The target was a PepSY domain-containing protein from Alphaproteobacteria.

Target sequence: MRKSLAILFLFATLGATGLARADEDDCTVPMAQWQPREAVQRVAAEQGVTVRRIKIDDGCYQINGRDASGRKVEIKVNPQTLEVIDIEYDD

Starting nanobody, numbered sequentially rather than by an antibody scheme: QVQLVESGGGLVQAGDSLRLSCAASGRTSALLQVGWFRQAPGKERERVASIRILAGTIDYADSVKGRFTISRDNAKRTLYLQMNTLKPEDTAVYYCAAGRGSGYDYWGQGTQVTVSS

This is the structural model for those sequences.
Amino acid sequence: MRKSLAILFLFATLGATGLARADEDDCTVPMAQWQPREAVQRVAAEQGVTVRRIKIDDGCYQINGRDASGRKVEIKVNPQTLEVIDIEYDD
Amino acid sequence: QVQLVESGGGLVQAGDSLRLSCAASGRTSALLQVGWFRQAPGKERERVASIRILAGTIDYADSVKGRFTISRDNAKRTLYLQMNTLKPEDTAVYYCAAGRGSGYDYWGQGTQVTVSS
Repeated sequence: MRKSLAILFLFATLGATGLARADEDDCTVPMAQWQPREAVQRVAAEQGVTVRRIKIDDGCYQINGRDASGRKVEIKVNPQTLEVIDIEYDD
Repeated sequence: QVQLVESGGGLVQAGDSLRLSCAASGRTSALLQVGWFRQAPGKERERVASIRILAGTIDYADSVKGRFTISRDNAKRTLYLQMNTLKPEDTAVYYCAAGRGSGYDYWGQGTQVTVSS
């Protein structure tokens, strides 16, 4: 299953394989391979995000904070690679 | 999965302007940065202009400052490069690129820009 922001009427793709099925929105990383929360704090700082909270959601890190313009933002991050999975704004 | 498609390249004369477009599709909500790169024959690919989306910062290569402008239209999911006062040394294949982390993970196929004197 794939979530797209605005216009998603053309393509849906399936996740990959493995023990747990890997979707683009899911984190399937064993806990032993997770980066520490401090690494996630650094990712947020590099992006100009002011962090209010880092939590675990759907097997991923989720940053709750504000972007450089002050908009409330939720950022889902892969806990091993630290790649961003999704960015949602609170409106 | 993000797909990027460039358009707007062509053959122009020195001093002319061109606007490149990059249409993005797929999961664009995870992108942290977008940009334009170029590669001239026999040279390494170089960054031309980039936007860091959450930080709101724009960076340009020194060789294009004051002549090129990067912009984006979020509603159309399109990245633009306005290229003014083109020079023969701007001749290259121009690539749209985007990334979810510290680098660029997604690349278009490129569009040729040729500037003749």

All structures and shifts in binding described here were computed, not measured.

## Mutant 1: A30T

With A30T, the binder was predicted to grip the target about as well as the starting design, which remained the running best. In CDR1, A30 had rested against target V84 and I85. Threonine kept only the V84 contact. Binder S29 also lost its backbone hydrogen bond with target I87, while binder R100 gained contact with target E83, so losses and gains may have cancelled.

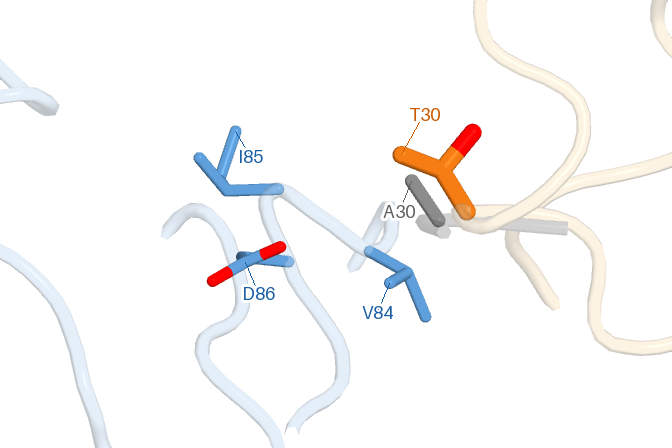
A30T beside target V84, I85 and D86, with the old side chain gray, the new one orange and target residues blue. The close-ups each come from a single predicted structure, whose polar contacts are dashed; only those that persist from model to model count as bonds in the text.

## Mutant 2: R27A

The R27A mutant, built from the running best, was modelled as neither a stronger nor a weaker binder. R27 in CDR1 had formed salt bridges with target D25 and D86 and a hydrogen bond to the target's I85 backbone. Alanine made no lasting contact. Charge pairs can contribute little when water competes for them, which may have been the case here.

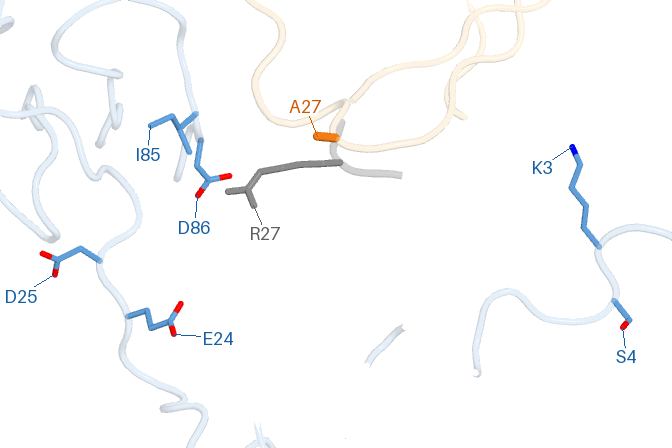
R27A with target E24, D25, I85 and D86.

## Mutant 3: G26S/L32E/L54V/R100L

Consider G26S/L32E/L54V/R100L. Relative to the running best, predicted affinity fell sharply. Binder G26 had made no stable contact, but L32 in CDR1 had lain against target Q47 and V84, and L54 in CDR2 against target Q47, V49 and I87. R100 in CDR3 had shared a backbone hydrogen bond with target V84. The mutant could not be placed reliably on the target. Lost nonpolar packing was a plausible cause, though no change was isolated.

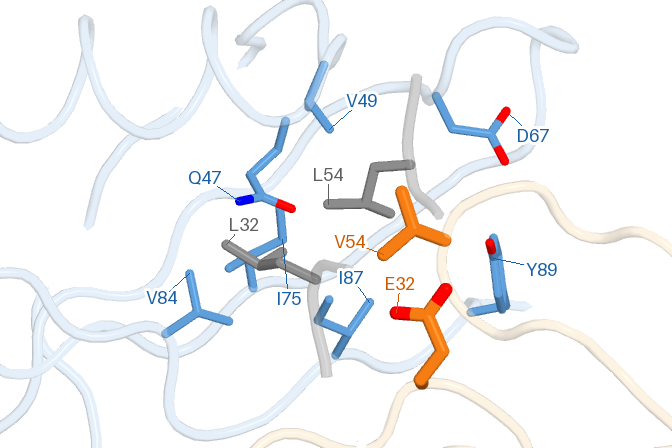
L54V and L32E with target Q47, V49, V84 and I87.

## Mutant 4: R27S/A30G/L31F/L54F

With R27S/A30G/L31F/L54F, the binder was expected to hold the target far less well than the running best. The changes removed the charge of binder R27 and the methyl group of A30, and put rings in place of L54 and of L31, which had only grazed target I87. No dependable binding geometry emerged, so lost contacts could not be distinguished from crowding.

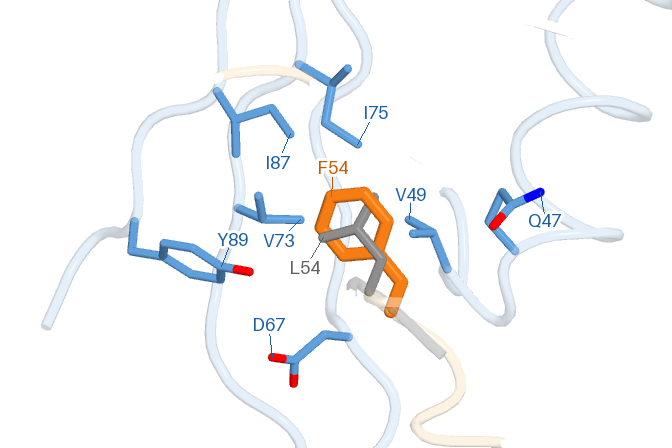
L54F among target Q47, V49, I75 and I87.

## Mutant 5: L54V/A55L/R100K/D105N

The L54V/A55L/R100K/D105N mutant came from the running best and was computed to be the weaker binder. In CDR2, L54 and A55 had made backbone hydrogen bonds with target A68 and Q47, respectively. In CDR3, D105 had sat near the like charge of target E83. Any relief from neutralizing it was apparently outweighed, but the mutant's placement was too uncertain to show how.

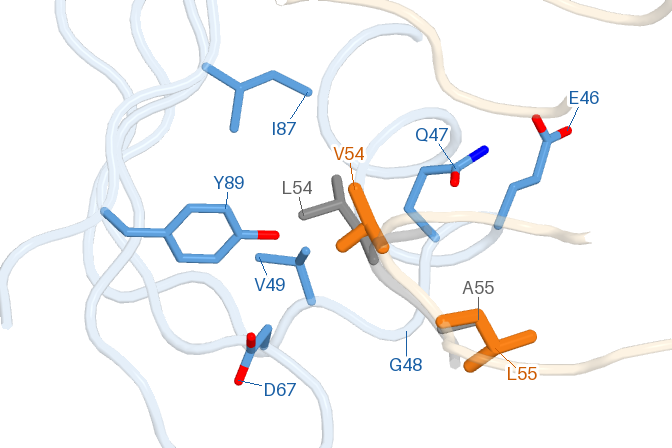
L54V and A55L near target E46, Q47, V49 and I87.

## Mutant 6: L54H

Take L54H alone. Predicted affinity dropped far below that of the running best. Leucine had fitted against target Q47, V49 and I87 while its backbone bonded to target A68, whereas histidine left no trustworthy complex. This single change showed that the position mattered in itself, probably because a flat, polar ring suited the largely aliphatic patch poorly.

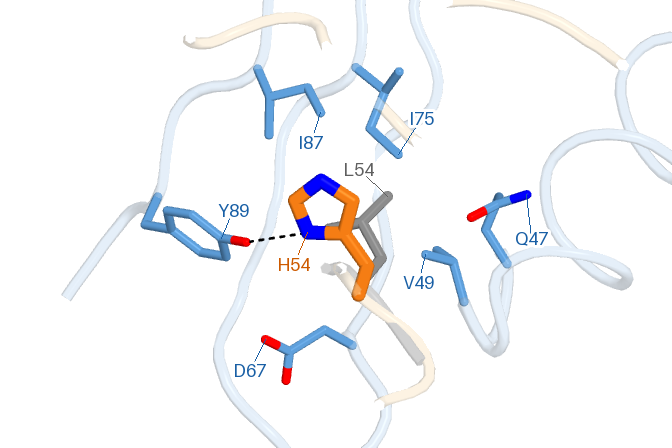
L54H with target Q47, V49, I75 and I87.

## Mutant 7: S29T/L54Y

With S29T/L54Y, the modelled grip was much poorer than the running best's. S29 in CDR1 had hydrogen-bonded to target D86, and threonine added a branch there. Tyrosine brought a large ring and a hydroxyl to the leucine site beside target V49 and I87. Either could have spoiled the fit, and the new contacts were unresolved.

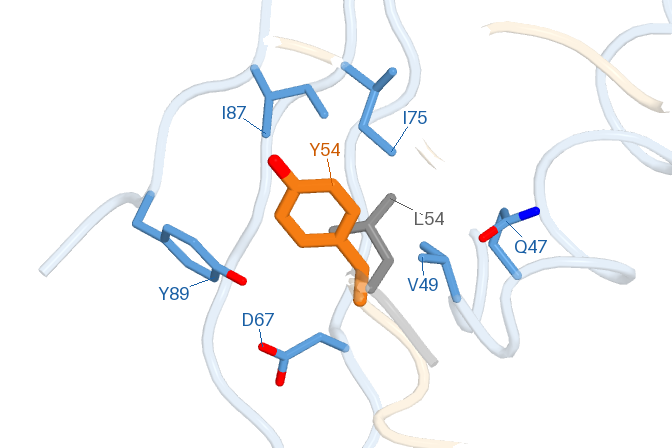
L54Y near target V49, D67, I87 and Y89.

## Mutant 8: R27H/L54Q

Built from the running best, R27H/L54Q was predicted to be by far the weaker binder. Its position on the target was uncertain. Since the salt bridges of binder R27 had been dispensable in mutant 2, suspicion fell on glutamine, which offered a polar amide where leucine had met target V49 and I87.

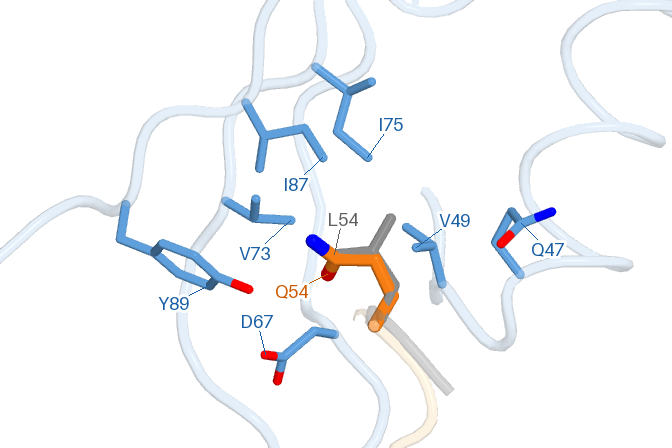
L54Q, overlaid on the earlier design's pose, with target Q47, V49 and I87.

## Mutant 9: L32P/L54Y

Consider L32P/L54Y. Against the running best, computed affinity was greatly lowered. Both binder leucines had touched target Q47, with L32 also reaching target V84, and no convincing arrangement was found without them. Proline may have distorted CDR1, while tyrosine may have been too bulky for the CDR2 site.

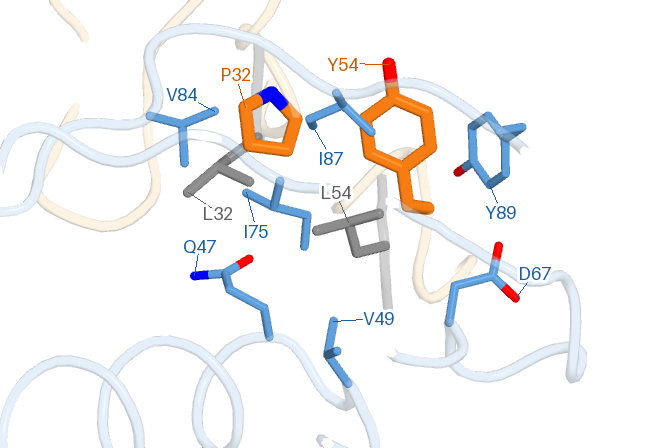
L54Y and L32P, superimposed on the earlier design's pose, with target Q47, V49, V84 and I87.

## Mutant 10: R27I/A30G/L54S/R100V

With R27I/A30G/L54S/R100V, the binder was predicted to grip far worse than the running best. It gave up arginines near an acidic target surface, the alanine beside target V84 and I85, and the leucine beside target V49 and I87. Serine was probably too small and polar to replace that leucine, but the simultaneous changes and an unreliable complex left the cause open.

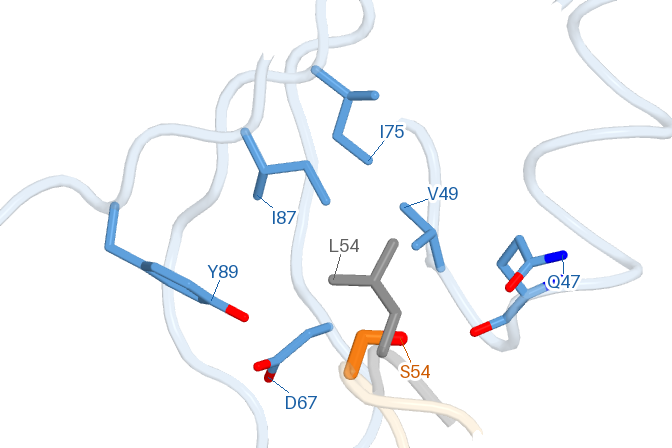
L54S, laid onto the earlier design's pose, with target Q47, V49 and I87.

## Mutant 11: S29Y/L54F

The S29Y/L54F mutant was made from the running best and was expected to bind more weakly. Aromatic rings replaced both the serine bonded to target D86 and the leucine against target V49 and I87, and their contacts could not be established. Phenylalanine is nonpolar, so the result hinted that shape also mattered at binder position 54, although S29Y could have contributed.

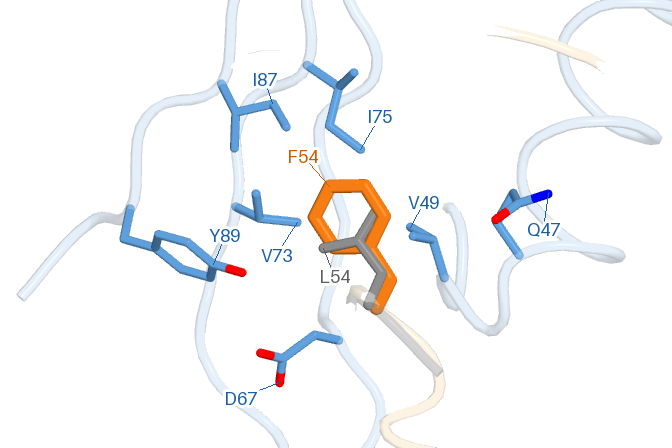
L54F beside target V49, V73, I75 and I87.

## Mutant 12: S29R

Consider S29R. Relative to the running best, predicted affinity was raised. Serine had offered a hydrogen bond to target D86. Arginine formed salt bridges with target D86 and E88 and preserved the backbone hydrogen bond with target I87. Its long, positive side chain apparently reached the acids on either side of I87 without disturbing the main chain. This mutant became the running best.

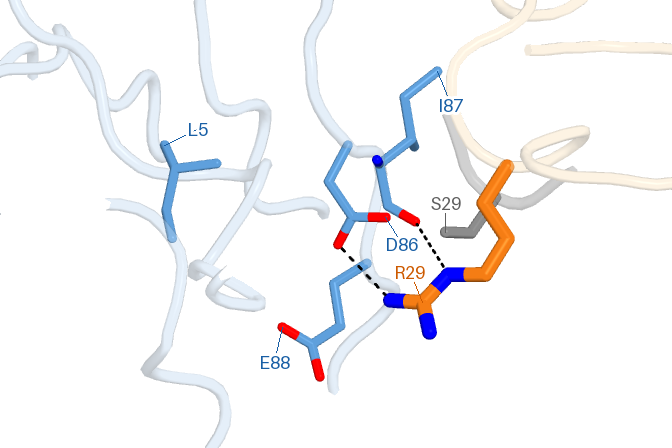
S29R with target D86, I87 and E88.

## Mutant 13: R100L

With R100L, the binder's computed hold was weaker than that of the new running best. R100 had shared a backbone hydrogen bond with target V84, which leucine merely brushed. Binder D105 no longer sat close to target E83, but that did not compensate. The side chain may have helped position the CDR3 backbone, or its charge may have suited the acidic surroundings.

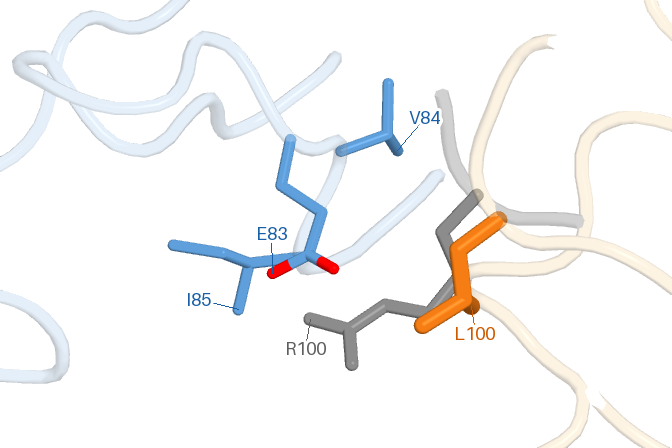
R100L next to target E83, V84 and I85.

## Mutant 14: A30Y/R52Y

Derived from the running best, A30Y/R52Y was modelled as the weaker binder. Binder Y30 extended alanine's contacts to target D86 and I87 and hydrogen-bonded to D86, while position 52 in CDR2 still only skimmed the target. The binder shifted, gaining hydrogen bonds to target Q47, but its R29 lost the salt bridges to target D86 and E88 and the backbone bond with I87. The new contacts seemed to have displaced more valuable ones.

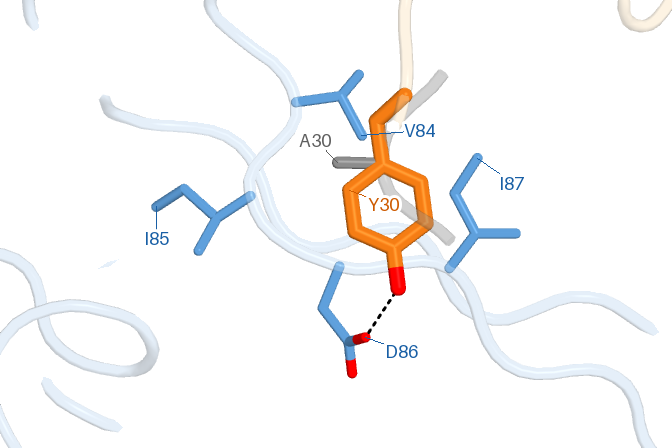
A30Y along target V84, I85, D86 and I87.

## Mutant 15: R29A/Q33P/I58T/S102G

Take R29A/Q33P/I58T/S102G. Expected affinity was far lower than for the running best. Of these binder residues, only R29 had made steady contact, and alanine could not reproduce its pairing with target D86 and E88. Serine had been tolerated there, however, so another effect, perhaps proline reshaping CDR1, may have added to the loss. The complex was too uncertain to tell.

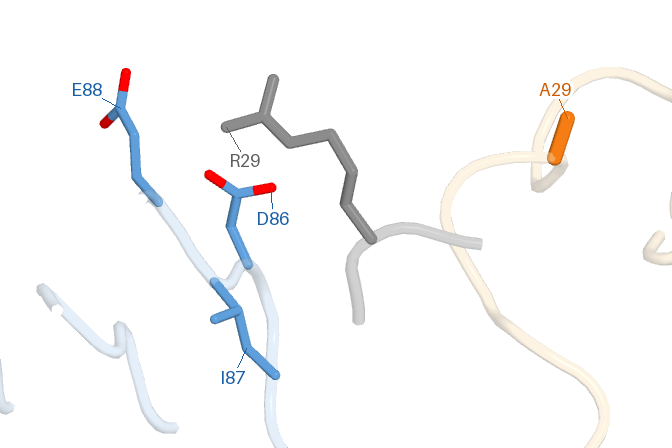
R29A, overlaid on the earlier design's pose, with target D86, I87 and E88.

## Mutant 16: L54Q/R100Y

With L54Q/R100Y, the predicted grip was much worse than the running best's. No reliable binding mode remained. The changes affected both the CDR2 packing against target V49 and I87 and the CDR3 residue bonded to target V84. Each position had already been sensitive to a single change, so both may have contributed.

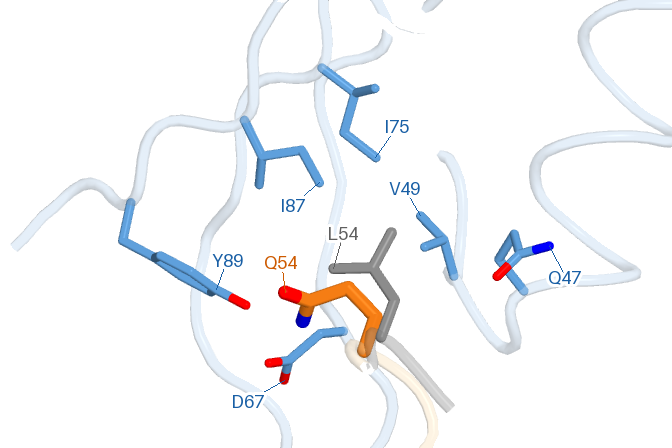
L54Q, superimposed on the earlier design's pose, with target V49, I75 and I87.

## Mutant 17: R52G/S102G

The R52G/S102G mutant was built from the running best and was predicted to be the stronger binder. R52 in CDR2 had scarcely reached target E46, S102 in CDR3 had made no lasting contact, and neither glycine engaged the target. Elsewhere, binder R27 gained a salt bridge with target E24 and a hydrogen bond to its backbone, binder R29 settled against target D86, and binder D105 was no longer near target E83. Target V84 lost its contact with binder A30 and its bond with the backbone of binder R100.

Glycine may have let the loops resettle, but the contacts gave no direct explanation, and neither change could be credited alone. Both were carried forward with S29R.

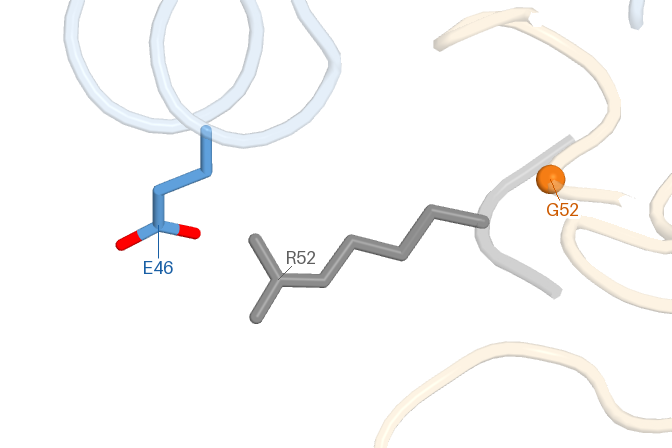
R52G with target E46.

## Mutant 18: A30N/V34L/G101N/Y104W

Consider A30N/V34L/G101N/Y104W. Computed affinity rose above that of the running best. Binder N30 lay against target I85, as alanine had, and N101 in CDR3 met target E83, where glycine had made no steady contact. Binder positions 34 and 104 stayed out of lasting contact. Binder R27 lost its salt bridge with target E24 but nestled against target D25, and binder R100 lost a hydrogen bond to the target's V84 backbone.

The E83 contact may have helped, as might altered packing within the binder. All four changes entered the running best, with their separate effects unknown.

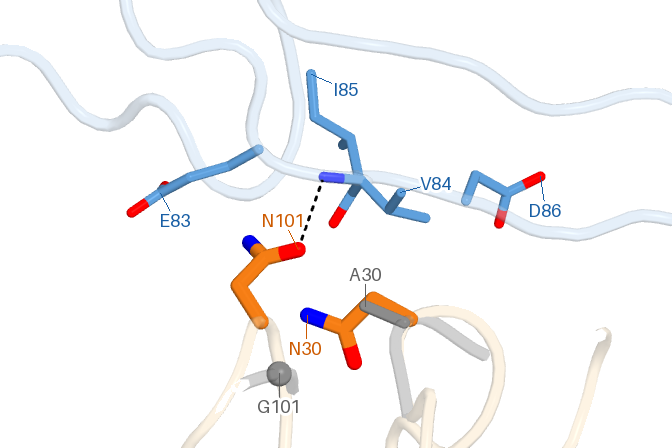
A30N and G101N with target E83, V84, I85 and D86.

## Mutant 19: L32V/R100F

With L32V/R100F, the binder was expected to grip far less well than the running best. Binder L32 had rested on target Q47 and V84, and binder R100 by then formed a salt bridge with target E24. Valine's shorter reach and phenylalanine's lack of charge were both plausible causes, though the mutant could not be positioned with confidence. Neither change was kept.

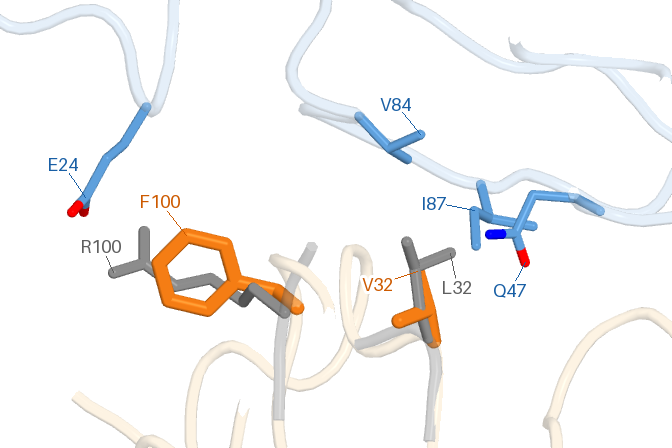
R100F and L32V, laid onto the earlier design's pose, with target E24, Q47, V84 and I87.

## The design and its target

The overall best was mutant 18, which carried S29R/A30N/V34L/R52G/G101N/S102G/Y104W. It was predicted to bind far better than the starting design, and its interface was modelled with confidence.

Final sequence: QVQLVESGGGLVQAGDSLRLSCAASGRTRNLLQLGWFRQAPGKERERVASIGILAGTIDYADSVKGRFTISRDNAKRTLYLQMNTLKPEDTAVYYCAAGRNGGWDYWGQGTQVTVSS

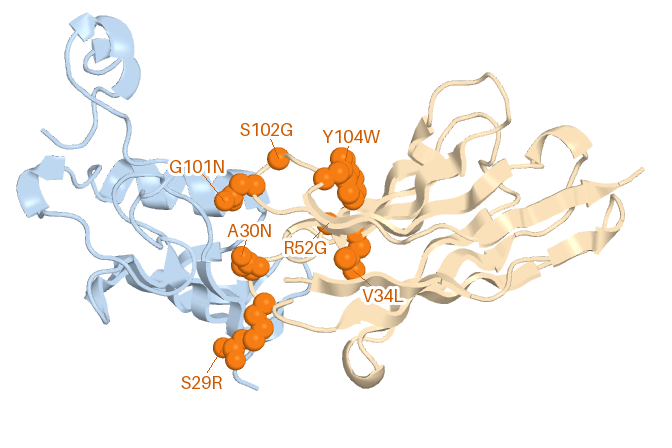
The whole final complex, with the target pale blue, the binder pale orange and side chains that differ from the start as orange spheres.

The predictions favored positive charge facing the target's acids. The clearest case was arginine at binder position 29, paired with target D86 and E88 while its backbone bonded to I87. Arginine was also preferred at binder position 100, where it ended up beside target E24. Binder R27 formed salt bridges too, yet was dispensable in the starting design.

They also favored leucine at binder position 54, against target Q47, V49, I75 and I87, with the CDR2 backbone bonded to target A68 and Q47. Every mutant that replaced it fared worse, although only histidine was tested alone. Leucine at binder position 32, against target Q47 and V84, appeared valuable on the evidence of combined changes. Glycines at binder positions 52 and 102, and asparagines at 30 and 101, were supported only as parts of their groups.

The changes to avoid, by these predictions, were polar, smaller or aromatic replacements for binder L54, uncharged replacements for R29 or R100, and probably a bulky ring at position 30 or proline in CDR1. The favored binder set leucines against the target's nonpolar surface and arginines against its acids, with loops that kept the backbone hydrogen bonds of CDR1 and CDR2 in place.